# Antibody mutations against a Chloroflexota DUF1801 protein

A proline, sitting where a short loop turns into a helix, is the most distinctive residue of this site on a DUF1801 domain-containing protein from Chloroflexota. Nearby runs a helix rich in glutamate, and the binder, an antibody Fv, spans both features. Nothing here rests on experiment: all structures and binding effects are computational predictions.

Target sequence: MTEARLEATFQALRELLVPFVSQLELEADDAAEYSLDTPHIQSNRKRLFFGAVRQASRYVSYHLMPVYTDPDLLDGISPQLRKRMQGKSCFNLREPDRELIDELRELTASAFERYREKGYLEPRPLT

Starting Fv: VH: QVQLQQSRAELARPGASVKMSCKASGYSFTRYNLQWVKQRPGQALEWIGYINPYSGTSKNNQKFKDKATLTADKSSSTAYMQLSSLTSDDSAVYYCARFLYASDYWGQGTTLTVSS VL: DIVLTQSPAILSVTPGDSVSLSCRASQSTYVLLHWYQQRSHESPRLLITYNAQLQSGIPSRFSGNGSGTDFTLNINSVETEDFGMYFCQQRRNNALTFGGGTKLEIK

The predicted pose of the binder on its target:
């Protein structure tokens, strides 16, 4: 059943973000969306987005903002994962493919650490 | 049964070039990057770079940027590495490998000897 | 680049001993550290991913722990087949790096 497959995909992708929630700001947590911002306040006074998983009608989208700001994070991802990209920071999946989920787990951890290095886990500019 | 079969041992003179191969079987060649790794006798493993066999693009470790050229032929499911301007420091075993979170596959290695 | 420093360089033990091998990263790798075994004249073999996840077919006497910059591979009750080289690997910052290795040898 496509609906059950999409629900399993959503849960698998959501679990990639859950380990980081204690260091980030939870913005949505429901059956169709799990979304995390950083505590960093940008010059436009909005929190900097980190990542989200969103259920659509025919796929689940996985959003990871650090790969948009630092595209070199995408170096070395597999051709099969790259084919799932839409735009510069979104990955669309229709089923919980173990290999793609494992790659996204690695990418998510790298993306989080890149934001930590840039100081984006701090709520306000330090000076 | 994923297999990465590497070409036979090479003997070369300083200043020459060699091209070694890694033939893949048992999986869809274009769905995964193929990695290259160097190991001199008794020393650590060094990552050389990878080739994306779908697009033909590659990335090298900066140390090997001018040393190694990585290519792939989709029709034969074979990746190639060319080493140029050989010196004795290039004498090593060279592995091709497919790295993925849940599974690794390694070739048997190709030994390159650069005679003095 | 992240430098991985392994210690000790050589560890001499008797079968049945339990040992710990250390890998220290120059920068945080979070939990993105992998462990490899290489027996003499063989290709490397993946033992543990993500610091702690044991690969299929690897005996349960192998385990990993640590995070950030300090990681440990544990071998509980070393068997004769365990002698060889052990390497850590990381993939942060769009590059793969390996540690210098620890040789596990019979005393």
């Amino acid at each position: 059943m496509t609906e059950a497959r999409l629900e399993a995909t959503f849960q698998a992708l959501r679990e990639l973000l859950v380990p980081f929630v204690s260091q980030l700001e939870l913005e949505a947590d429901d059956a169709a969306e799990y979304s995390l911002d950083t505590p960093h306040i940008q010059s436009n006074r909005k929190r900097l987005f980190f990542g989200a998983v969103r259920q659509a009608s025919r796929y689940v989208s996985y959003h990871l903002m650090p790969v948009y700001t630092d595209p070199d994070l995408l170096d070395g991802i597999s051709p099969q994962l790259r084919k799932r990209m839409q735009g510069k920071s979104c990955f669309n999946l229709r089923e919980p493919d173990r290999e793609l989920i494992d790659e996204l787990r690695e990418l998510t951890a790298s993306a989080f650490e890149r934001y930590r290095e840039k100081g984006y886990l701090e709520p306000r500019p330090l000076t | 049964q994923v297999q990465l079969q590497q070409s036979r041992a090479e003997l070369a003179r300083p200043g020459a070039s060699v091209k070694m191969s890694c033939k893949a079987s048992g999986y869809s060649f274009t769905r995964y990057n193929l990695q290259w790794v160097k190991q001199r006798p008794g020393q650590a493993l060094e990552w050389i770079g990878y080739i994306n066999p779908y697009s033909g693009t590659s990335k090298n470790n900066q140390k090997f940027k001018d040393k190694a050229t990585l290519t792939a032929d989709k029709s034969s499911s074979t990746a190639y590495m060319q080493l140029s301007s050989l010196t004795s420091d290039d004498s090593a075993v060279y592995y091709c490998a497919r790295f993925l979170y849940a599974s690794d596959y390694w070739g048997q290695g190709t030994t390159l000897t650069v005679s003095s | 680049d992240i430098v991985l420093t392994q210690s000790p360089a050589i560890l001499s033990v008797t079968p049945g001993d339990s040992v710990s091998l250390s890998c220290r990263a120059s920068q945080s790798t979070y939990v993105l550290l992998h462990w490899y075994q290489q027996r003499s004249h063989e290709s490397p073999r993946l033992l543990i991913t993500y610091n702690a996840q044991l690969q299929s077919g690897i005996p349960s006497r192998f385990s990993g722990n640590g995070s950030g910059t300090d990681f440990t591979l544990n071998i509980n009750s070393v068997e004769t087949e365990d002698f060889g080289m052990y390497f850590c690997q990381q993939r942060r910052n769009n590059a793969l790096t390996f540690g210098g290795g620890t040789k596990l040898e019979i005393k």

The proline is P79, the loop runs from D75 to S78, and the acidic stretch runs from E99 to E117. Antibody residues carry the prefix VH or VL and are numbered sequentially along each chain, while residues without a prefix belong to the target. Each variant is built on and compared with the reference, the best design up to that point.

## 1. VH Y101R

VH Y101, in CDR-H3, packs against D102 and R105 and hydrogen bonds to R105. With arginine in its place, the variant comes out behind in the prediction.

The arginine lies along D102, E103, R105 and E106 and hydrogen bonds to the D102 backbone, but forms no salt bridge. It also brings a positive charge close to R105, and that repulsion probably outweighs the wider contact.

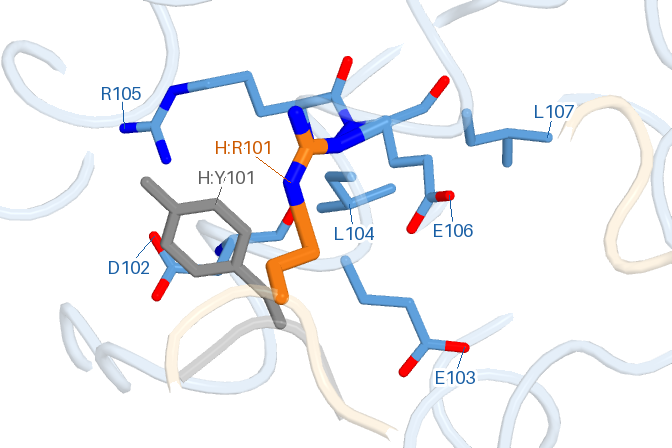
VH Y101R is shown with D102, E103, R105 and E106, with the old side chain gray, the new one orange and target residues blue. Only one of the repeated predictions is pictured each time, with dashes for its possible hydrogen bonds; some don't hold up in repeat predictions, and the text doesn't count them.

## 2. VL Y50R

In CDR-L2, VL Y50 rests on R105 and E106 and hydrogen bonds to the backbone of D102 and E106. The arginine variant is far inferior by the score.

The model cannot place this antibody with confidence, so its new contacts are unknown. A long, flexible cation may be a poor substitute for a flat ring, especially beside R105.

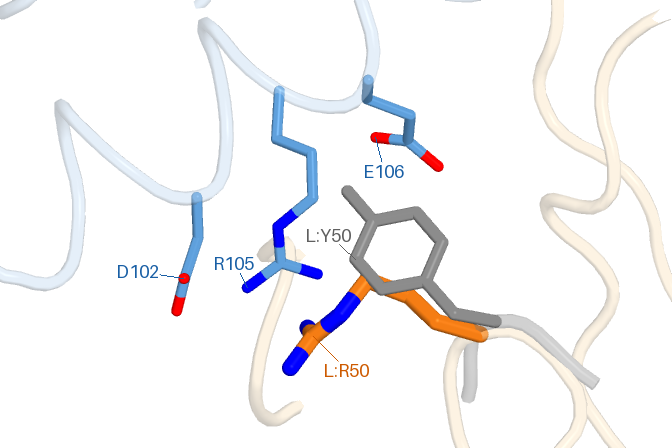
VL Y50R is overlaid on the reference pose, beside D102, R105 and E106.

## 3. VH T30Y and VH N52M

VH T30 in CDR-H1 only grazes P79, while VH N52 in CDR-H2 packs against it. Changing them to tyrosine and methionine puts the variant far behind in the prediction.

No reliable binding pose emerges. Both side chains grow and may crowd the rigid proline, but this variant cannot separate their effects.

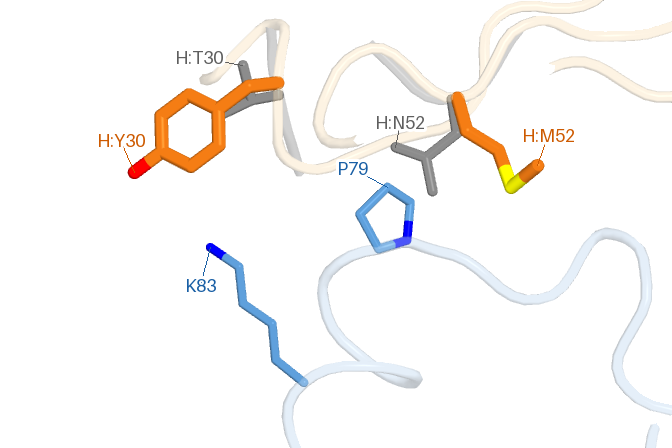
VH T30Y and VH N52M are superimposed on the reference pose, near P79 and K83.

## 4. VL Y50H

Histidine replaces VL Y50, the ring that lies over R105 and E106 and bonds to the helix backbone. The variant comes out about level in the prediction, and the reference keeps its tyrosine.

The histidine retains only the packing on E106. Set beside the arginine result, this suggests that a flat ring on E106 matters more than the tyrosine's hydrogen bonds.

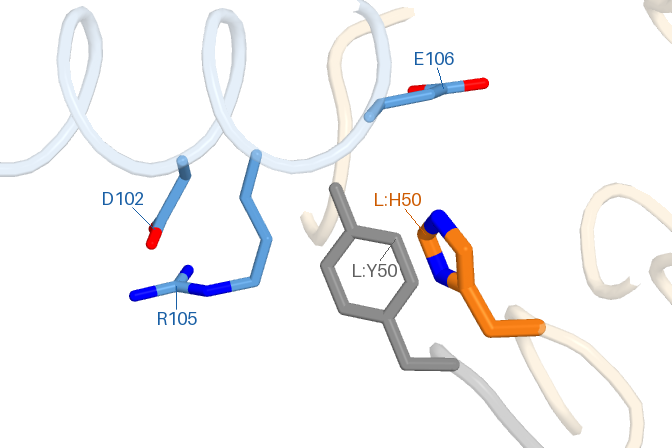
VL Y50H is shown with D102, R105 and E106.

## 5. VL L32R

VL L32, in CDR-L1, sits against E106, A109 and S110 on the acidic helix. Mutating it to arginine leaves the variant far inferior by the score.

The predicted placement becomes uncertain. Despite the nearby glutamate, the small side chains of A109 and S110 probably offer a close-fitting surface that suits a compact hydrophobic group better than a long charged one.

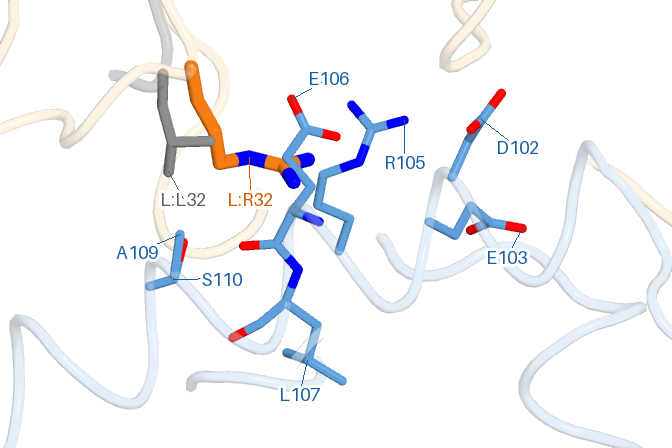
VL L32R is laid onto the reference pose, near E106, A109 and S110.

## 6. VH Y50T

VH Y50 reaches from CDR-H2 to the target loop, where it packs on G76 and hydrogen bonds to its backbone. With threonine here, the design falls far behind in the prediction.

There is no dependable pose to inspect. Glycine leaves the backbone exposed to a ring and its hydroxyl, and threonine, although it also has a hydroxyl, is probably too short to reach.

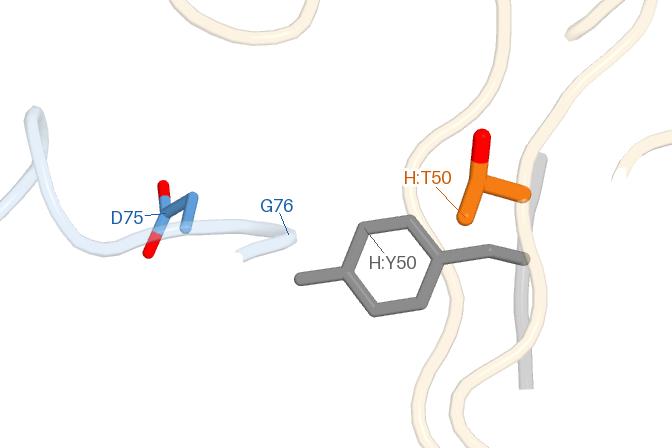
VH Y50T is shown beside D75 and G76.

## 7. VH L100F and VL L32H

Two leucines become aromatic: VH L100 in CDR-H3, which packs on E99 and E103, and VL L32, which contacts E106, A109 and S110. By the score, the result is far inferior to the reference.

The model finds no convincing arrangement for the complex. Rigid rings may fit poorly where branched side chains meet the helix, though either mutation could be responsible.

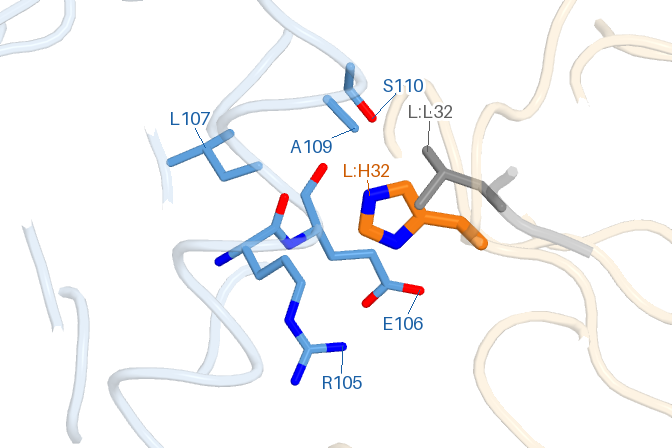
VL L32H is overlaid on the reference pose, with E106, A109 and S110.

## 8. VL R92K

VL R92, in CDR-L3, packs on E113 and forms a salt bridge with E117. The lysine variant is roughly equal by the score and is not carried forward.

Lysine keeps the salt bridge and gives up the packing on E113. The positive charge near E117 seems to count for more than the shape of the group carrying it.

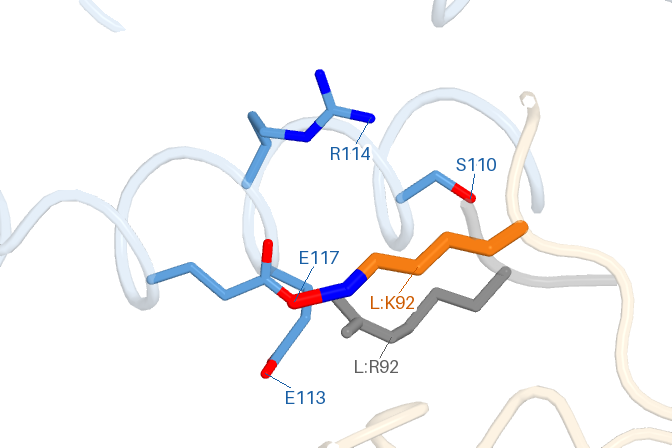
VL R92K is shown with S110, E113, R114 and E117.

## 9. VL N94G

VL N94, also in CDR-L3, packs against D75 in the target loop. Replacing it with glycine brings the variant out ahead in the prediction, and it becomes the reference.

VL G94 makes a backbone-to-backbone hydrogen bond with D75. Having no side chain, glycine can approach closely and adopt unusual backbone angles, which probably lets the two loops meet directly.

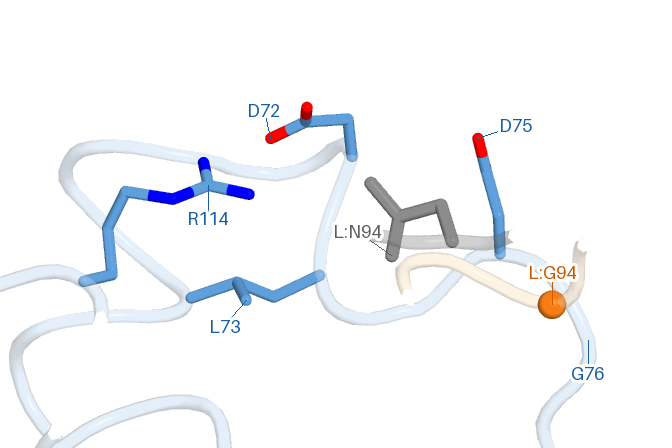
VL N94G is shown with D72, L73, D75, G76 and R114.

## 10. VL N51A

VL N51 lies in CDR-L2 and has no persistent contact with the target. The alanine variant is essentially level in the prediction, so the reference stands.

The alanine makes no lasting contact either. Elsewhere, hydrogen bonds appear from VL S28 to E113 and from VL Y50 to E106, while a salt bridge that the reference has between VL R91 and E106 disappears. These and other shifts bring no clear net benefit.

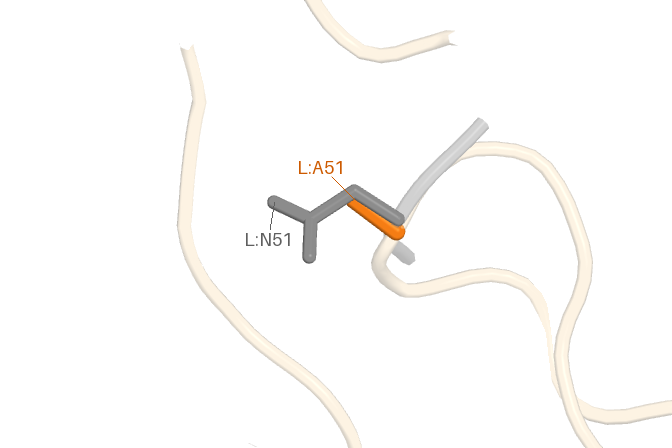
VL N51A is shown with no target residue close enough to draw.

## 11. VH L100Y and VL R91Y

In the current reference, VH L100 packs on E99, and VL R91 in CDR-L3 pairs with E106. Making both tyrosine sends the variant far behind in the prediction.

Its pose is too uncertain to interpret. This is the second large drop involving a ring at VH position 100, which hints at limited room, but both variants carry another mutation that could account for the loss.

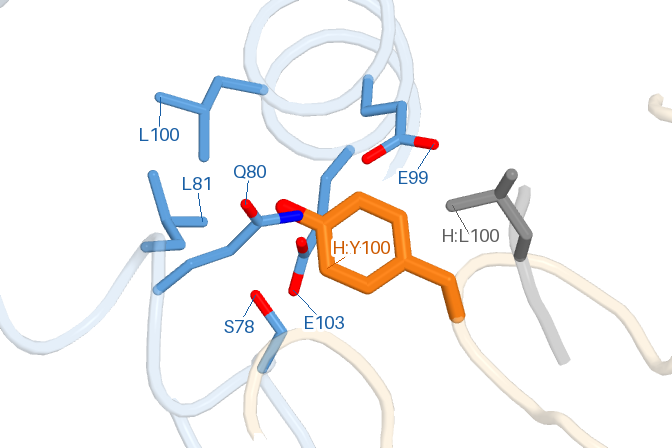
VH L100Y is superimposed on the reference pose, near S78, Q80, E99 and E103.

## 12. VL L32R with VL G94 present

Arginine again replaces VL L32, which still contacts E106, A109 and S110 in the glycine-containing reference. This variant is far inferior by the score.

This time contacts can be read: the arginine packs on E106 and A109, loses S110 and makes no salt bridge. VL R91 also loses its bridge to E106, though that happened at no clear cost in variant 10. The likelier problem is an unpaired charge where leucine fitted snugly.

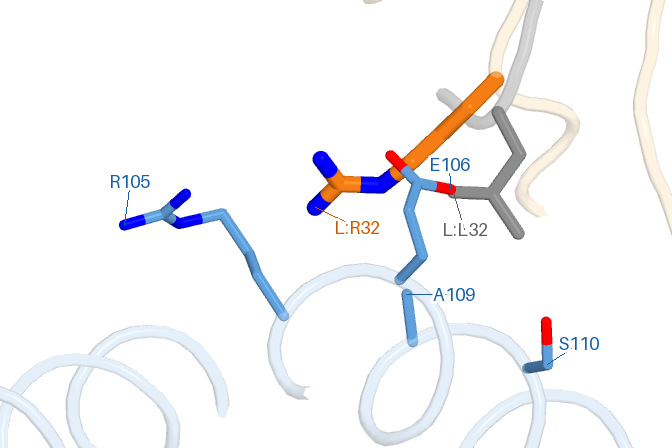
VL L32R is shown with R105, E106, A109 and S110.

## 13. VH N52I

VH N52, which packs on P79, is changed on its own to isoleucine. The variant comes out far behind in the prediction.

No trustworthy pose is found. A hydrophobic partner might seem natural for proline, yet both variants that offer one here fare badly. Asparagine may fit the space better or help hold CDR-H2 in shape, but the contacts do not settle this.

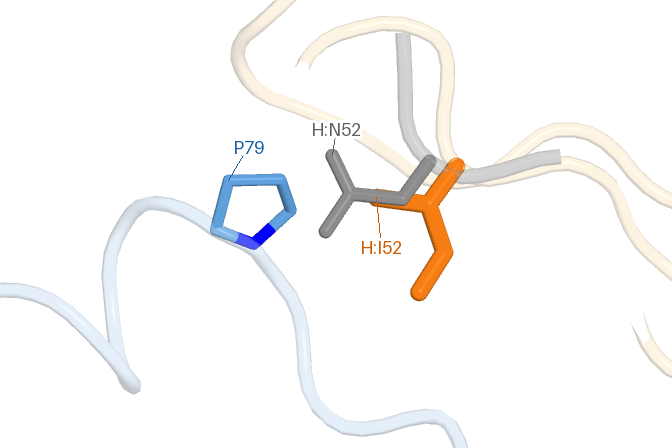
VH N52I is shown beside P79.

## 14. VH R31D and VH Y101A

VH R31, in CDR-H1, packs on Q80, hydrogen bonds to it through both backbone and side chain, and sits near the like charge of R84. VH Y101 now packs on D102 and E106. With aspartate and alanine at these positions, the variant is superior by the score and becomes the reference.

VH D31 keeps the backbone bond and the packing on Q80, and adds a salt bridge with K83. VH A101 touches only D102. Elsewhere, VL S28 bonds to E113 and VL Y50 to E106, while VL R91 loses its salt bridge.

Reversing the charge plausibly turns repulsion into attraction on this basic patch, and alanine avoids the charge that arginine brought near R105. Neither mutation is tested alone, however, so the gain belongs to the pair.

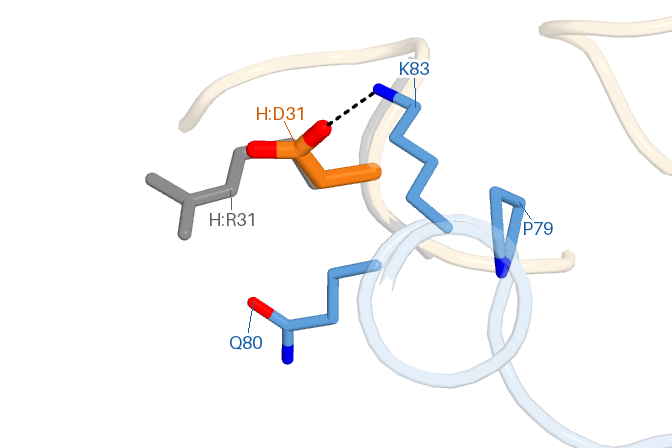
VH R31D is shown with P79, Q80 and K83.

## 15. VH P53T

VH P53, in CDR-H2, makes no consistent contact with the target. Threonine leaves the prediction about unchanged, and the proline stays.

The new side chain just brushes P79, apparently too lightly to matter.

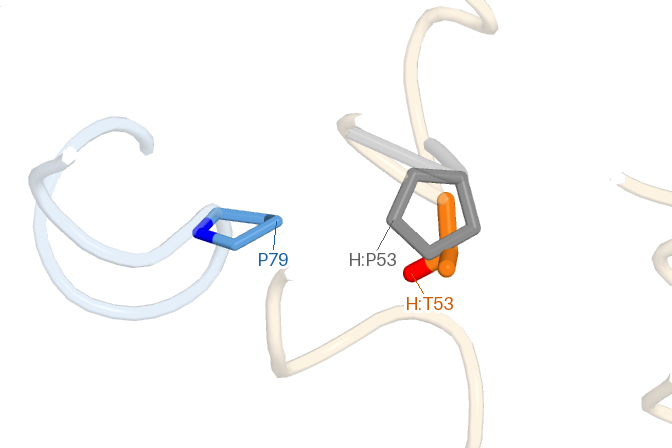
VH P53T is shown near P79.

## 16. VH Y32F

VH Y32, in CDR-H1, packs on Q80 and E99 and hydrogen bonds to E99. Removing its hydroxyl gives a variant that comes out behind in the prediction.

Phenylalanine keeps both packing contacts but cannot make the hydrogen bond. VH S103 picks up a bond to E99 and VL Y50 regains contacts with D102 and R105, while VH A101 leaves D102 and VL G94 loses its bond to D75. The missing hydroxyl is the likely cause, perhaps acting partly through these wider shifts.

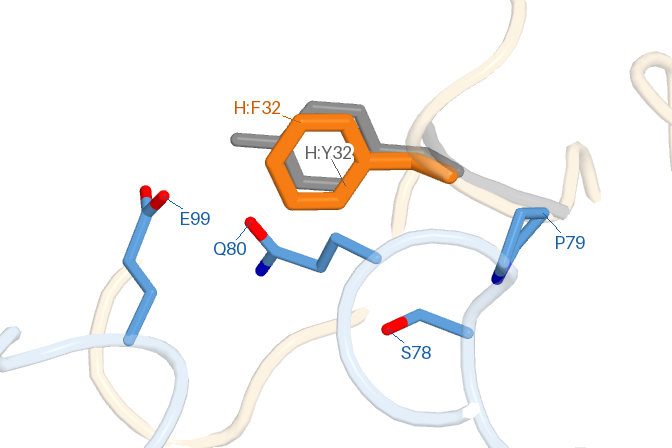
VH Y32F is shown with S78, P79, Q80 and E99.

## The resulting design

The best design is variant 14, which carries VL N94G, VH R31D and VH Y101A. It comes out far ahead of the starting antibody in the prediction, and its interface is modelled with confidence.

Final Fv: VH: QVQLQQSRAELARPGASVKMSCKASGYSFTDYNLQWVKQRPGQALEWIGYINPYSGTSKNNQKFKDKATLTADKSSSTAYMQLSSLTSDDSAVYYCARFLAASDYWGQGTTLTVSS VL: DIVLTQSPAILSVTPGDSVSLSCRASQSTYVLLHWYQQRSHESPRLLITYNAQLQSGIPSRFSGNGSGTDFTLNINSVETEDFGMYFCQQRRNGALTFGGGTKLEIK

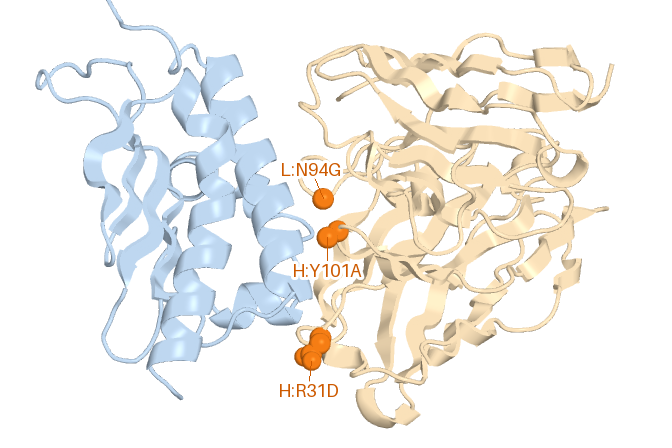
The whole final complex is shown with the target pale blue, the antibody pale orange and the side chains that differ from the start as orange spheres.

## What the predictions favor at this site

Along the target loop, the predictions favor contact with the backbone: glycine at VL 94 for D75, and tyrosine at VH 50 for G76. VH N33 and VH K59 add a backbone-directed bond and a salt bridge here, though neither is tested. Around P79, they favor asparagine at VH 52 and tyrosine at VH 32, whose hydroxyl reaches E99. Aspartate at VH 31, facing K83, is favored together with alanine at VH 101.

On the acidic helix, the preferred partners are leucine at VL 32, a tyrosine or histidine ring at VL 50, and arginine or lysine at VL 92 for E117. Leucine is also the safer choice at VH 100, although rings are only tried there in double mutants.

The changes to avoid are a hydrophobic replacement at VH 52, a short side chain at VH 50, loss of the hydroxyl at VH 32, and arginine at VH 101, VL 32 or VL 50. The helix is acidic overall, but R105 sits in its middle, and every arginine introduced along it lowers the predicted binding.